# Side-chain swaps in an antibody Fv against a DUF3889 protein

The target was the DUF3889 domain-containing protein from Paenibacillus beijingensis.

Target sequence: MLIWAVPALWAVPSISSAEPSYARFGRIAVKETIAKYGAEVVDYRYDGRFPLPDDMAEERFRLWLRKENREFGVTVHMTIVPSTNRLVSIRWESGTS

Starting Fv, with each chain numbered sequentially: VH: QVQLVQSGAEVKKPGASVKVSCKASGYTFGSHHSHWVRQAPGQGLEYMGWIIPIIDLTNYAQKFQGRVTMTRDTSISTVYMEVRRLRSDDTAVYYCATLDPDEDVWGQGTLVTVSS VL: DIVMTQSPSSLSASVGDRVTITCRASQNIGSALHWYQHEPGKAPKLLIYAASSLQGGVTSRFSGSGSGTDFTLTISTLQPEDFATYYCLQDYRGRYTFGGGTKVDIK

Predicted complex (target, then binder):
């Protein structure tokens, strides 16, 4: 007994199986920030994607860090090409606002 | 819209472990902390810890450090919370939650009963 | 961990009363304090976030105030649907603690 055939229409990818586009950048932001500050990441928040000139965009993350007995925040600004999701540059700003 | 659906009730003996699942539905899985909170009979809400699934970052409340492990399977939008070395005072309803003003969503709760 | 001391643990009030509930943090937490309502059989519901910001869809009878270590939730005119248990939650720097709760009962 054939219970189910999967035509192309029925094989539509589940949205739950695809990560948001910023997930890869979030992982990079954590990795690169650890490398830059030599600190442990203790909290993380995605702020969103913001448009930039020349068909570029910025993915923005806030990270809370701990090094020895000090805790501090940084904002990670990642410039990307939206059409290809290519990372162009990373900039760190002191503080989380 | 995000929904959080938890696994069913469990009955355990002291010394055992329990693993509760929390499946998210909606487009925002992993974008926020997934929190775990419990409530023992007649008691208030007690915070247990959080996981951020997309970066596999965890933080546990001091009381549960060493006994609790939180994990995820992002392919099925699910987080797990495991409590080891159960005691009778671990009997509680366990909730997953977003704890976020942008998405204030709670699971339905999972009753875990620990008895001899 | 930051300890949250919530008082009173319970109170009795009538419809129309003004109700005040307090939380005190064991250290300065800025405005990282949130208020939840919990009715038995329902999920907890966020009322106030960041000490004083009213959550969308929550009646303006609820208000929050305070910063640092001392915080207050106020219900201006108690209604029948407000009989529940209330909790403060602090989330300063990624660490979370609930207060002990305040049960608001019908007098």
């Amino acid at each position: 007994m054939l219970i189910w055939a999967v035509p192309a229409l029925w094989a539509v990818p589940s949205i739950s199986s695809a990560e948001p586009s910023y997930a890869r950048f979030g992982r990079i932001a954590v990795k690169e920030t650890i490398a830059k500050y030599g600190a442990e990441v203790v909290d993380y928040r995605y702020d969103g994607r913001f448009p930039l000139p020349d068909d570029m965009a910025e993915e923005r993350f806030r990270l809370w860090l701990r090094k020895e007995n000090r805790e501090f925040g940084v904002t990670v600004h990642m410039t990307i090409v939206p059409s290809t999701n290519r990372l162009v540059s990373i900039r760190w700003e002191s503080g989380t606002s | 819209q995000v929904q959080l659906v938890q696994s069913g009730a469990e009955v355990k003996k002291p010394g055992a472990s329990v693993k509760v699942s929390c499946k998210a539905s909606g487009y925002t899985f992993g974008s926020h902390h997934s929190h775990w909170v419990r409530q023992a009979p007649g008691q208030g809400l007690e915070y247990m810890g959080w996981i951020i699934p997309i970066i596999d970052l965890t933080n546990y409340a001091q009381k549960f450090q060493g006994r609790v492990t939180m994990t995820r399977d992002t392919s099925i939008s699910t987080v797990y919370m495991e409590v080891r070395r159960l005691r009778s005072d671990d009997t509680a309803v366990y909730y997953c939650a977003t704890l976020d003003p942008d998405e204030d969503v709670w699971g339905q709760g999972t009753l875990v009963t620990v008895s001899s | 961990d930051i300890v949250m001391t919530q008082s009173p643990s319970s109170l009795s009030a009538s419809v129309g009363d003004r109700v005040t509930i307090t939380c005190r943090a064991s250290q300065n937490i800025g405005s990282a304090l949130h208020w939840y309502q919990h009715e038995p059989g329902k999920a907890p519901k966020l009322l106030i976030y960041a000490a004083s910001s009213l959550q969308g869809g929550v009646t303006s009878r609820f208000s929050g105030s305070g910063s640092g270590t001392d915080f207050t939730l106020t219900i201006s005119t108690l209604q029948p649907e407000d009989f529940a248990t209330y909790y403060c939650l602090q989330d300063y720097r990624g660490r979370y603690t609930f207060g002990g709760g305040t049960k608001v009962d019908i007098k």

All structures and outcomes were computed rather than measured, with changes in binding judged by how a structure prediction model rated each variant's interface.

## The heavy-chain loops and CDR-L3

The first step, heavy-chain I55A in CDR-H2, was predicted to destabilize the complex severely. The isoleucine had rested against R27 and V30 on a target helix and Y44 on a target strand. With alanine, the Fv could not be placed reliably, suggesting that a methyl group was too little to fill the space between helix and strand.

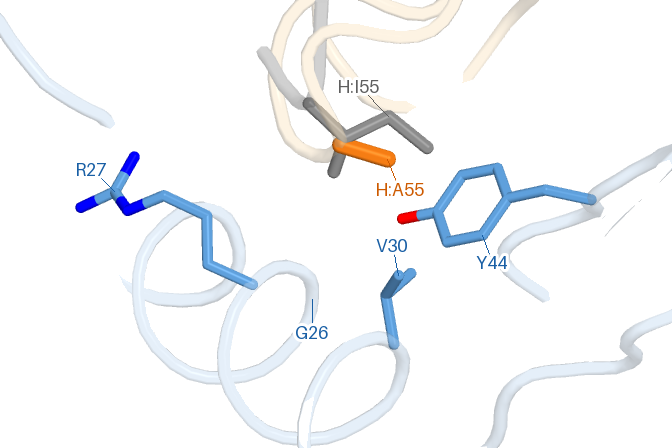
Heavy-chain I55A, with the old side chain in gray, the new one in orange and target G26, R27, V30 and Y44 in blue. Each close-up shows one of several predicted models, with close polar atoms joined by dashes; the description keeps to bonds found in a majority of the models.

Heavy-chain H33K, in CDR-H1, outperformed the starting design in silico and became the running best. The histidine's hydrogen bond to target D43 gave way to a salt bridge, and a full positive charge probably suited that carboxylate better. The pose also shifted: among other changes, heavy-chain N59 gained a hydrogen bond to the backbone of target V42, while heavy-chain S31 left target Y22.

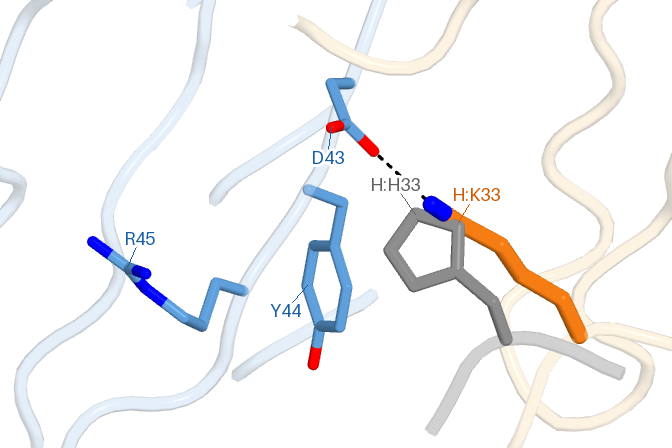
Heavy-chain H33K beside target D43, Y44 and R45.

For light-chain R93T, in CDR-L3, the predicted effect was strongly negative. The arginine had lain against target W64 and S97, whereas threonine only grazed target V42, D43 and E71. Arginine's long chain and flat, charged tip pair well with a tryptophan ring, an arrangement threonine presumably could not imitate.

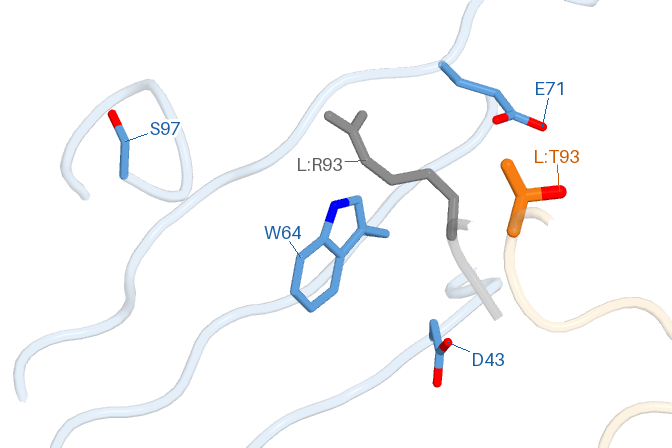
Light-chain R93T with target D43, W64, E71 and S97.

Heavy-chain I55R underperformed the running best by a wide margin in silico. Isoleucine had been nestled against target G26, R27 and Y44, and the variant had no dependable pose. A long cation was probably a poor match for a snug site beside a target arginine.

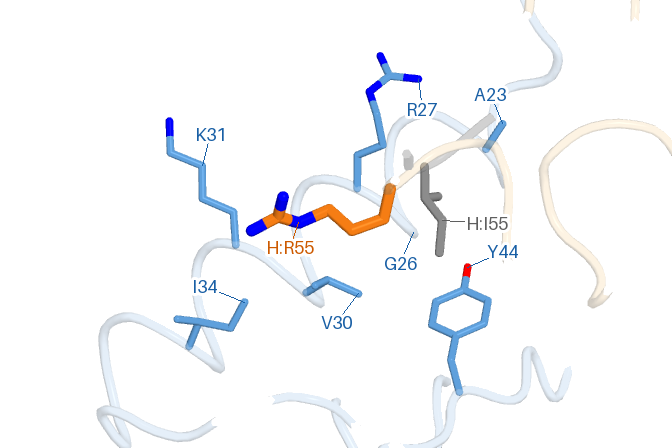
Heavy-chain I55R among target A23, G26, R27, V30, K31 and Y44.

The next swap, heavy-chain I52L, was predicted to destabilize the complex. Leucine still touched target Y44, as isoleucine had, but nearby heavy-chain W50 lost its contact with target D43. Moving the side chain's branch point outward may have disturbed the local packing.

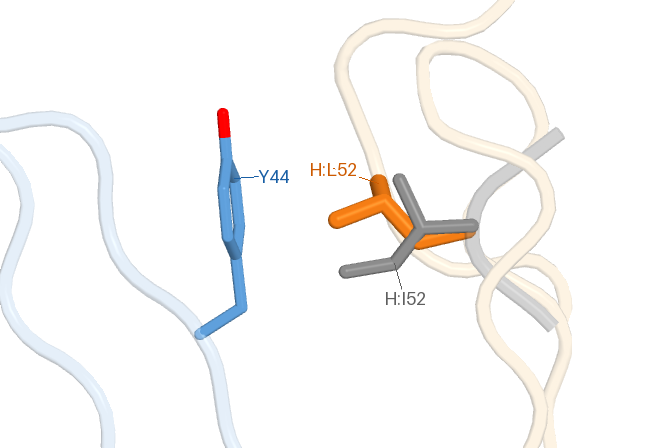
Heavy-chain I52L next to target Y44.

Heavy-chain I54F had a positive predicted effect and joined H33K in the running best. Isoleucine had touched target Y22 and A23; the ring spread across target A18, E19, P20 and A23, keeping the backbone hydrogen bond to target R27. Heavy-chain S31 also gained a hydrogen bond to target Y22. The likely benefit was a broad surface covering the loop that led into the helix.

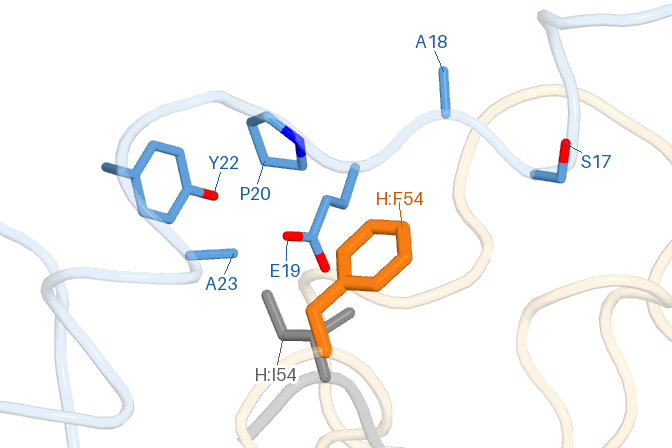
Heavy-chain I54F with target A18, E19, P20, Y22 and A23.

## CDR-L3 and the edges of the heavy-chain site

Light-chain R93L underperformed badly in silico. Leucine gave up the arginine's contact with target W64 and settled against target R66 and E71. The Fv shifted, and heavy-chain L57 came away from target Y44. Hydrophobic character alone was apparently not enough to keep this position on the tryptophan.

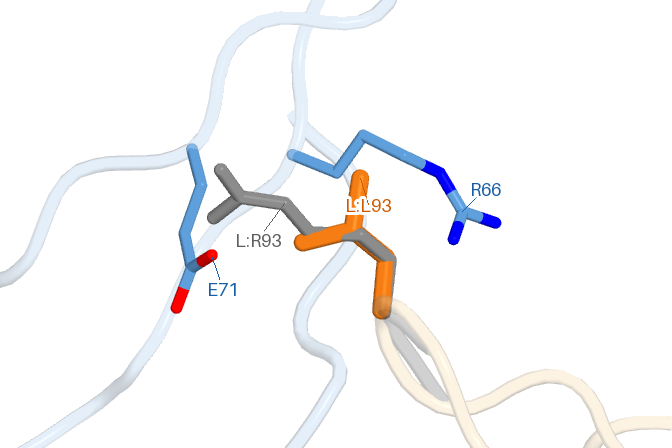
Light-chain R93L near target R66 and E71, with the old binder laid onto the new pose.

The predicted effect of heavy-chain L57I was neutral, so leucine stayed. The side chain kept target Y44 and traded target V41 for V30, while heavy-chain T74 picked up a backbone hydrogen bond to target S17. One small hydrophobic contact seemed about as good as the other.

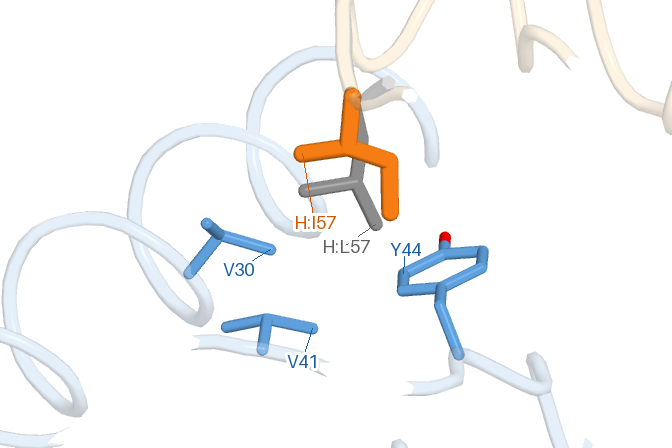
Heavy-chain L57I with target V30, V41 and Y44.

Light-chain R93V and R95T, made together, were predicted to destabilize the complex greatly. In a shifted pose, position 93 left target W64, touching target E71 and making a backbone hydrogen bond to target R66. Threonine at 95 removed a like-charge approach to R66, which it now only brushed, but also a salt bridge to E71. The cost could not be apportioned between the swaps.

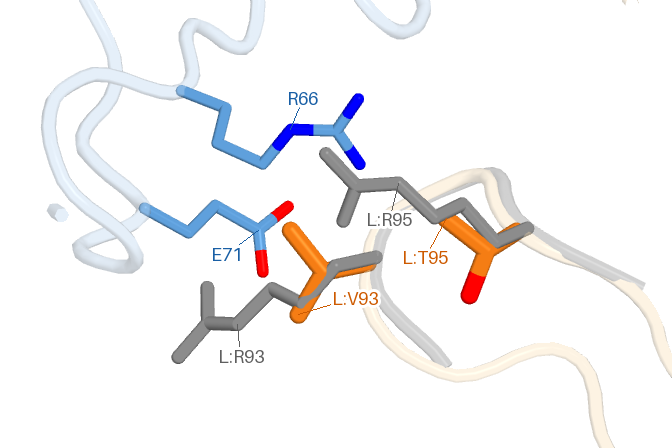
Light-chain R93V and R95T near target R66 and E71, with the old binder superposed on the new pose.

Heavy-chain Y27F, in CDR-H1, performed on a par with the running best in silico and was not kept. Neither ring made lasting contact with the target, so the hydroxyl probably had little to offer the interface.

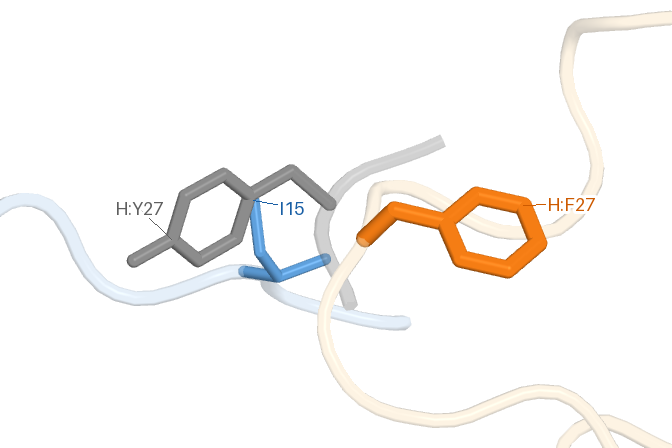
Heavy-chain Y27F shown with target I15.

## The CDR-H2 tip and the light-chain contacts

With heavy-chain I55K, the predicted effect was sharply negative. Isoleucine had been touching target A23, G26 and Y44, and no trustworthy pose emerged with lysine. As with arginine, the site seemed to reject a long, charged side chain.

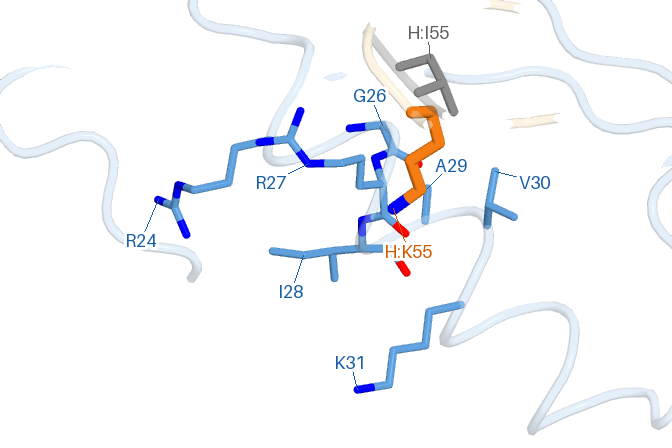
Heavy-chain I55K laid onto the earlier design's pose, near target G26, R27, V30 and K31.

A step combining heavy-chain F54E with light-chain R93M underperformed heavily in silico. Glutamate kept target A23 and the backbone hydrogen bond to target R27 but lost the ring's contacts with target A18, E19 and P20. Methionine still reached target W64 and also touched E71, though without arginine's positive charge. The uncovered loop, the missing charge or both could have been responsible.

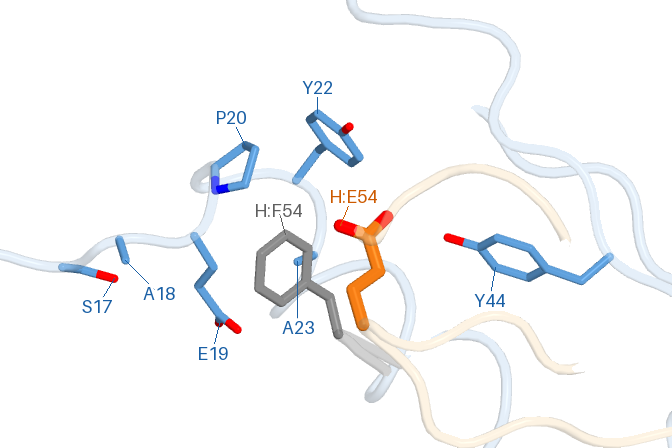
Heavy-chain F54E with target A18, E19, P20, A23 and Y44.

Light-chain R93G was predicted to destabilize the complex severely. The contact with target W64 disappeared with the side chain, leaving a backbone hydrogen bond to target E71. The pose shifted, and the heavy-chain contacts rearranged as they had with R93L, which suggested that the arginine helped set the orientation of the whole Fv.

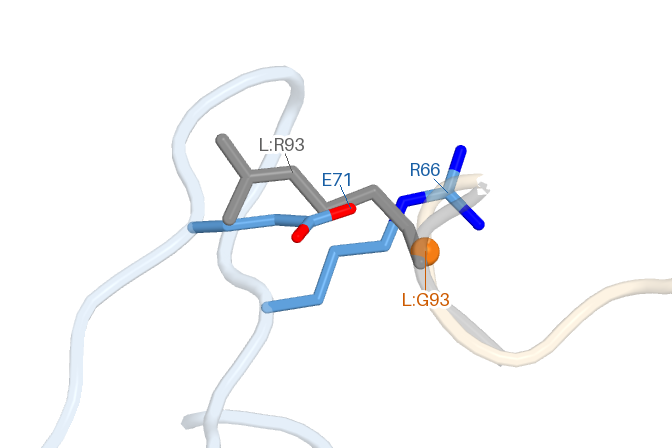
Light-chain R93G near target R66 and E71, with the old binder overlaid on the new pose.

Next door, light-chain G94R had a negative predicted effect. Glycine had made a backbone hydrogen bond to target D43; arginine instead leaned on target V42, D43 and W64 and formed salt bridges with D43 and E71. However, the Fv moved, separating heavy-chain S31, I55 and L57 from target Y22, A23 and Y44, respectively. Those losses may have outweighed the new contacts, including a few gained by the heavy chain.

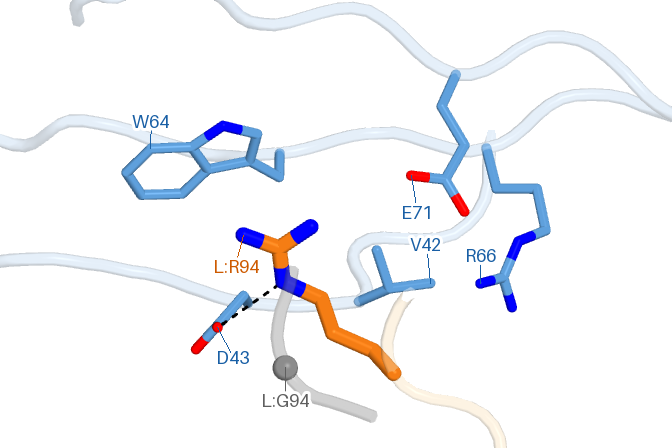
Light-chain G94R among target V42, D43, W64, R66 and E71.

## CDR-H2 against the helix and strand

Heavy-chain F54I and T58R together underperformed the running best in silico. Returning to isoleucine gave up target A18, E19 and P20 while preserving A23 and the backbone hydrogen bond to R27. Position 58 had no persistent target contact before or after. Loss of the ring was the likelier cause, given the earlier result for I54F alone, although an effect of T58R could not be excluded.

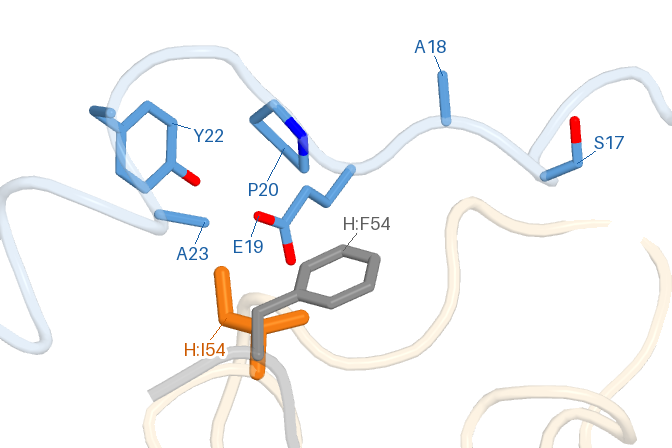
Heavy-chain F54I with target A18, E19, P20, Y22 and A23.

Heavy-chain I52V and I55V together were predicted to stabilize the complex, and both entered the running best. Each valine retained target Y44, and position 55 kept target G26 while exchanging A23 for V30. Heavy-chain S31 and H32 now met target Y46, and framework residue T74 of the heavy chain formed a hydrogen bond to target E19. In return, heavy-chain S31 lost its bond to target Y22, and heavy-chain L57 left target V41. The shorter, still β-branched side chains may have let the heavy chain seat more closely, but neither swap was tested alone.

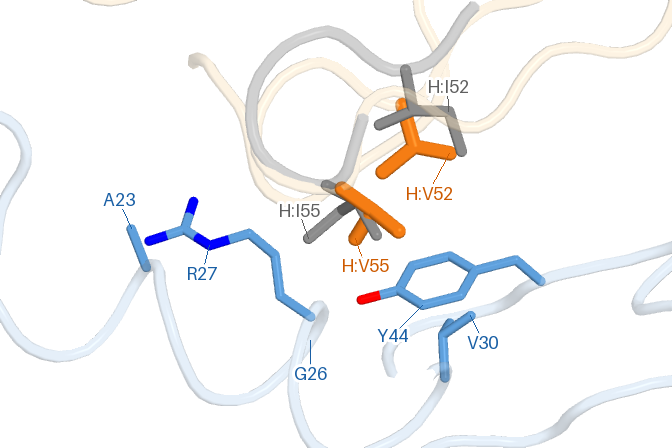
Heavy-chain I52V and I55V with target A23, G26, R27, V30 and Y44.

For heavy-chain V55M, the predicted effect was strongly negative. Methionine kept target G26 and Y44 but touched R27 in place of V30. Heavy-chain S31 lost target Y46, and heavy-chain T74 lost both its packing and its hydrogen bond with target E19. Since methionine is also hydrophobic, its length and lack of branching were the probable trouble.

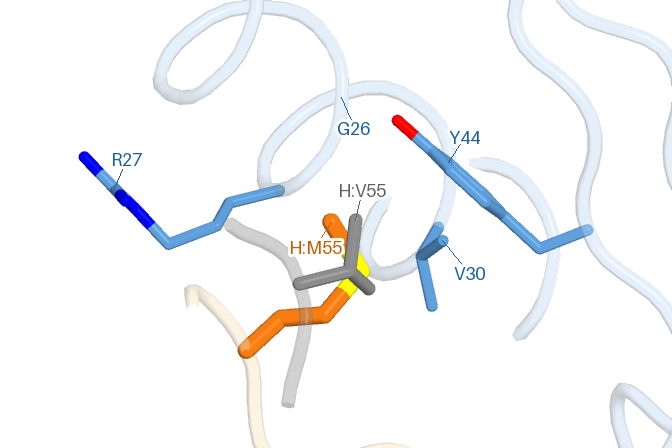
Heavy-chain V55M beside target G26, R27, V30 and Y44.

## The interface as a whole

The overall best design carried heavy-chain H33K, I52V, I54F and I55V with an unchanged light chain, and it far outperformed the starting Fv in silico.

Final sequence: VH: QVQLVQSGAEVKKPGASVKVSCKASGYTFGSHKSHWVRQAPGQGLEYMGWIVPFVDLTNYAQKFQGRVTMTRDTSISTVYMEVRRLRSDDTAVYYCATLDPDEDVWGQGTLVTVSS VL: DIVMTQSPSSLSASVGDRVTITCRASQNIGSALHWYQHEPGKAPKLLIYAASSLQGGVTSRFSGSGSGTDFTLTISTLQPEDFATYYCLQDYRGRYTFGGGTKVDIK

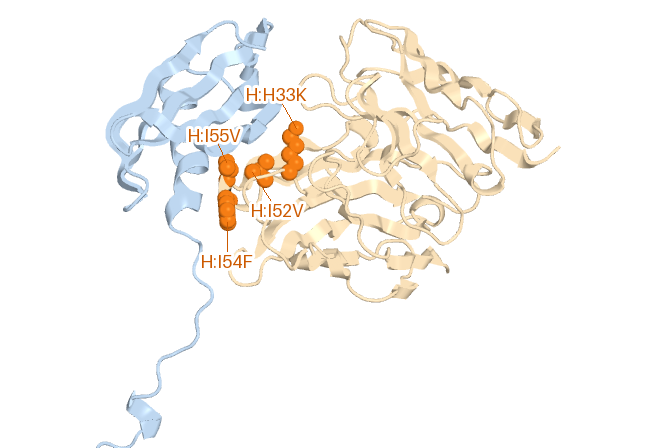
The final complex, with the target in pale blue, the binder in pale orange and the side chains that differ from the start as orange spheres.

The predictions favored a compact, hydrophobic CDR-H2 against the target's helix and Y44. Heavy-chain 55 called for a β-branched residue, and did best as valine alongside valine at 52. Heavy-chain 57 accepted leucine or isoleucine, while heavy-chain 54 preferred an aromatic ring over target E19, P20 and A23.

Along the target's strands, the predictions favored lysine at heavy-chain 33 to pair with target D43, arginine at light-chain 93 against target W64, and glycine at light-chain 94 with its backbone bond to D43. Salt bridges from light-chain D91 and R95 to target R45 and E71, respectively, completed this side of the modelled interface, though neither was probed in isolation.

They disfavored alanine, methionine or a cation at heavy-chain 55, leucine at heavy-chain 52, and every variant that replaced light-chain R93. Arginine at light-chain 94 was also one to avoid, as its added salt bridges came with a shifted pose and weaker predicted binding.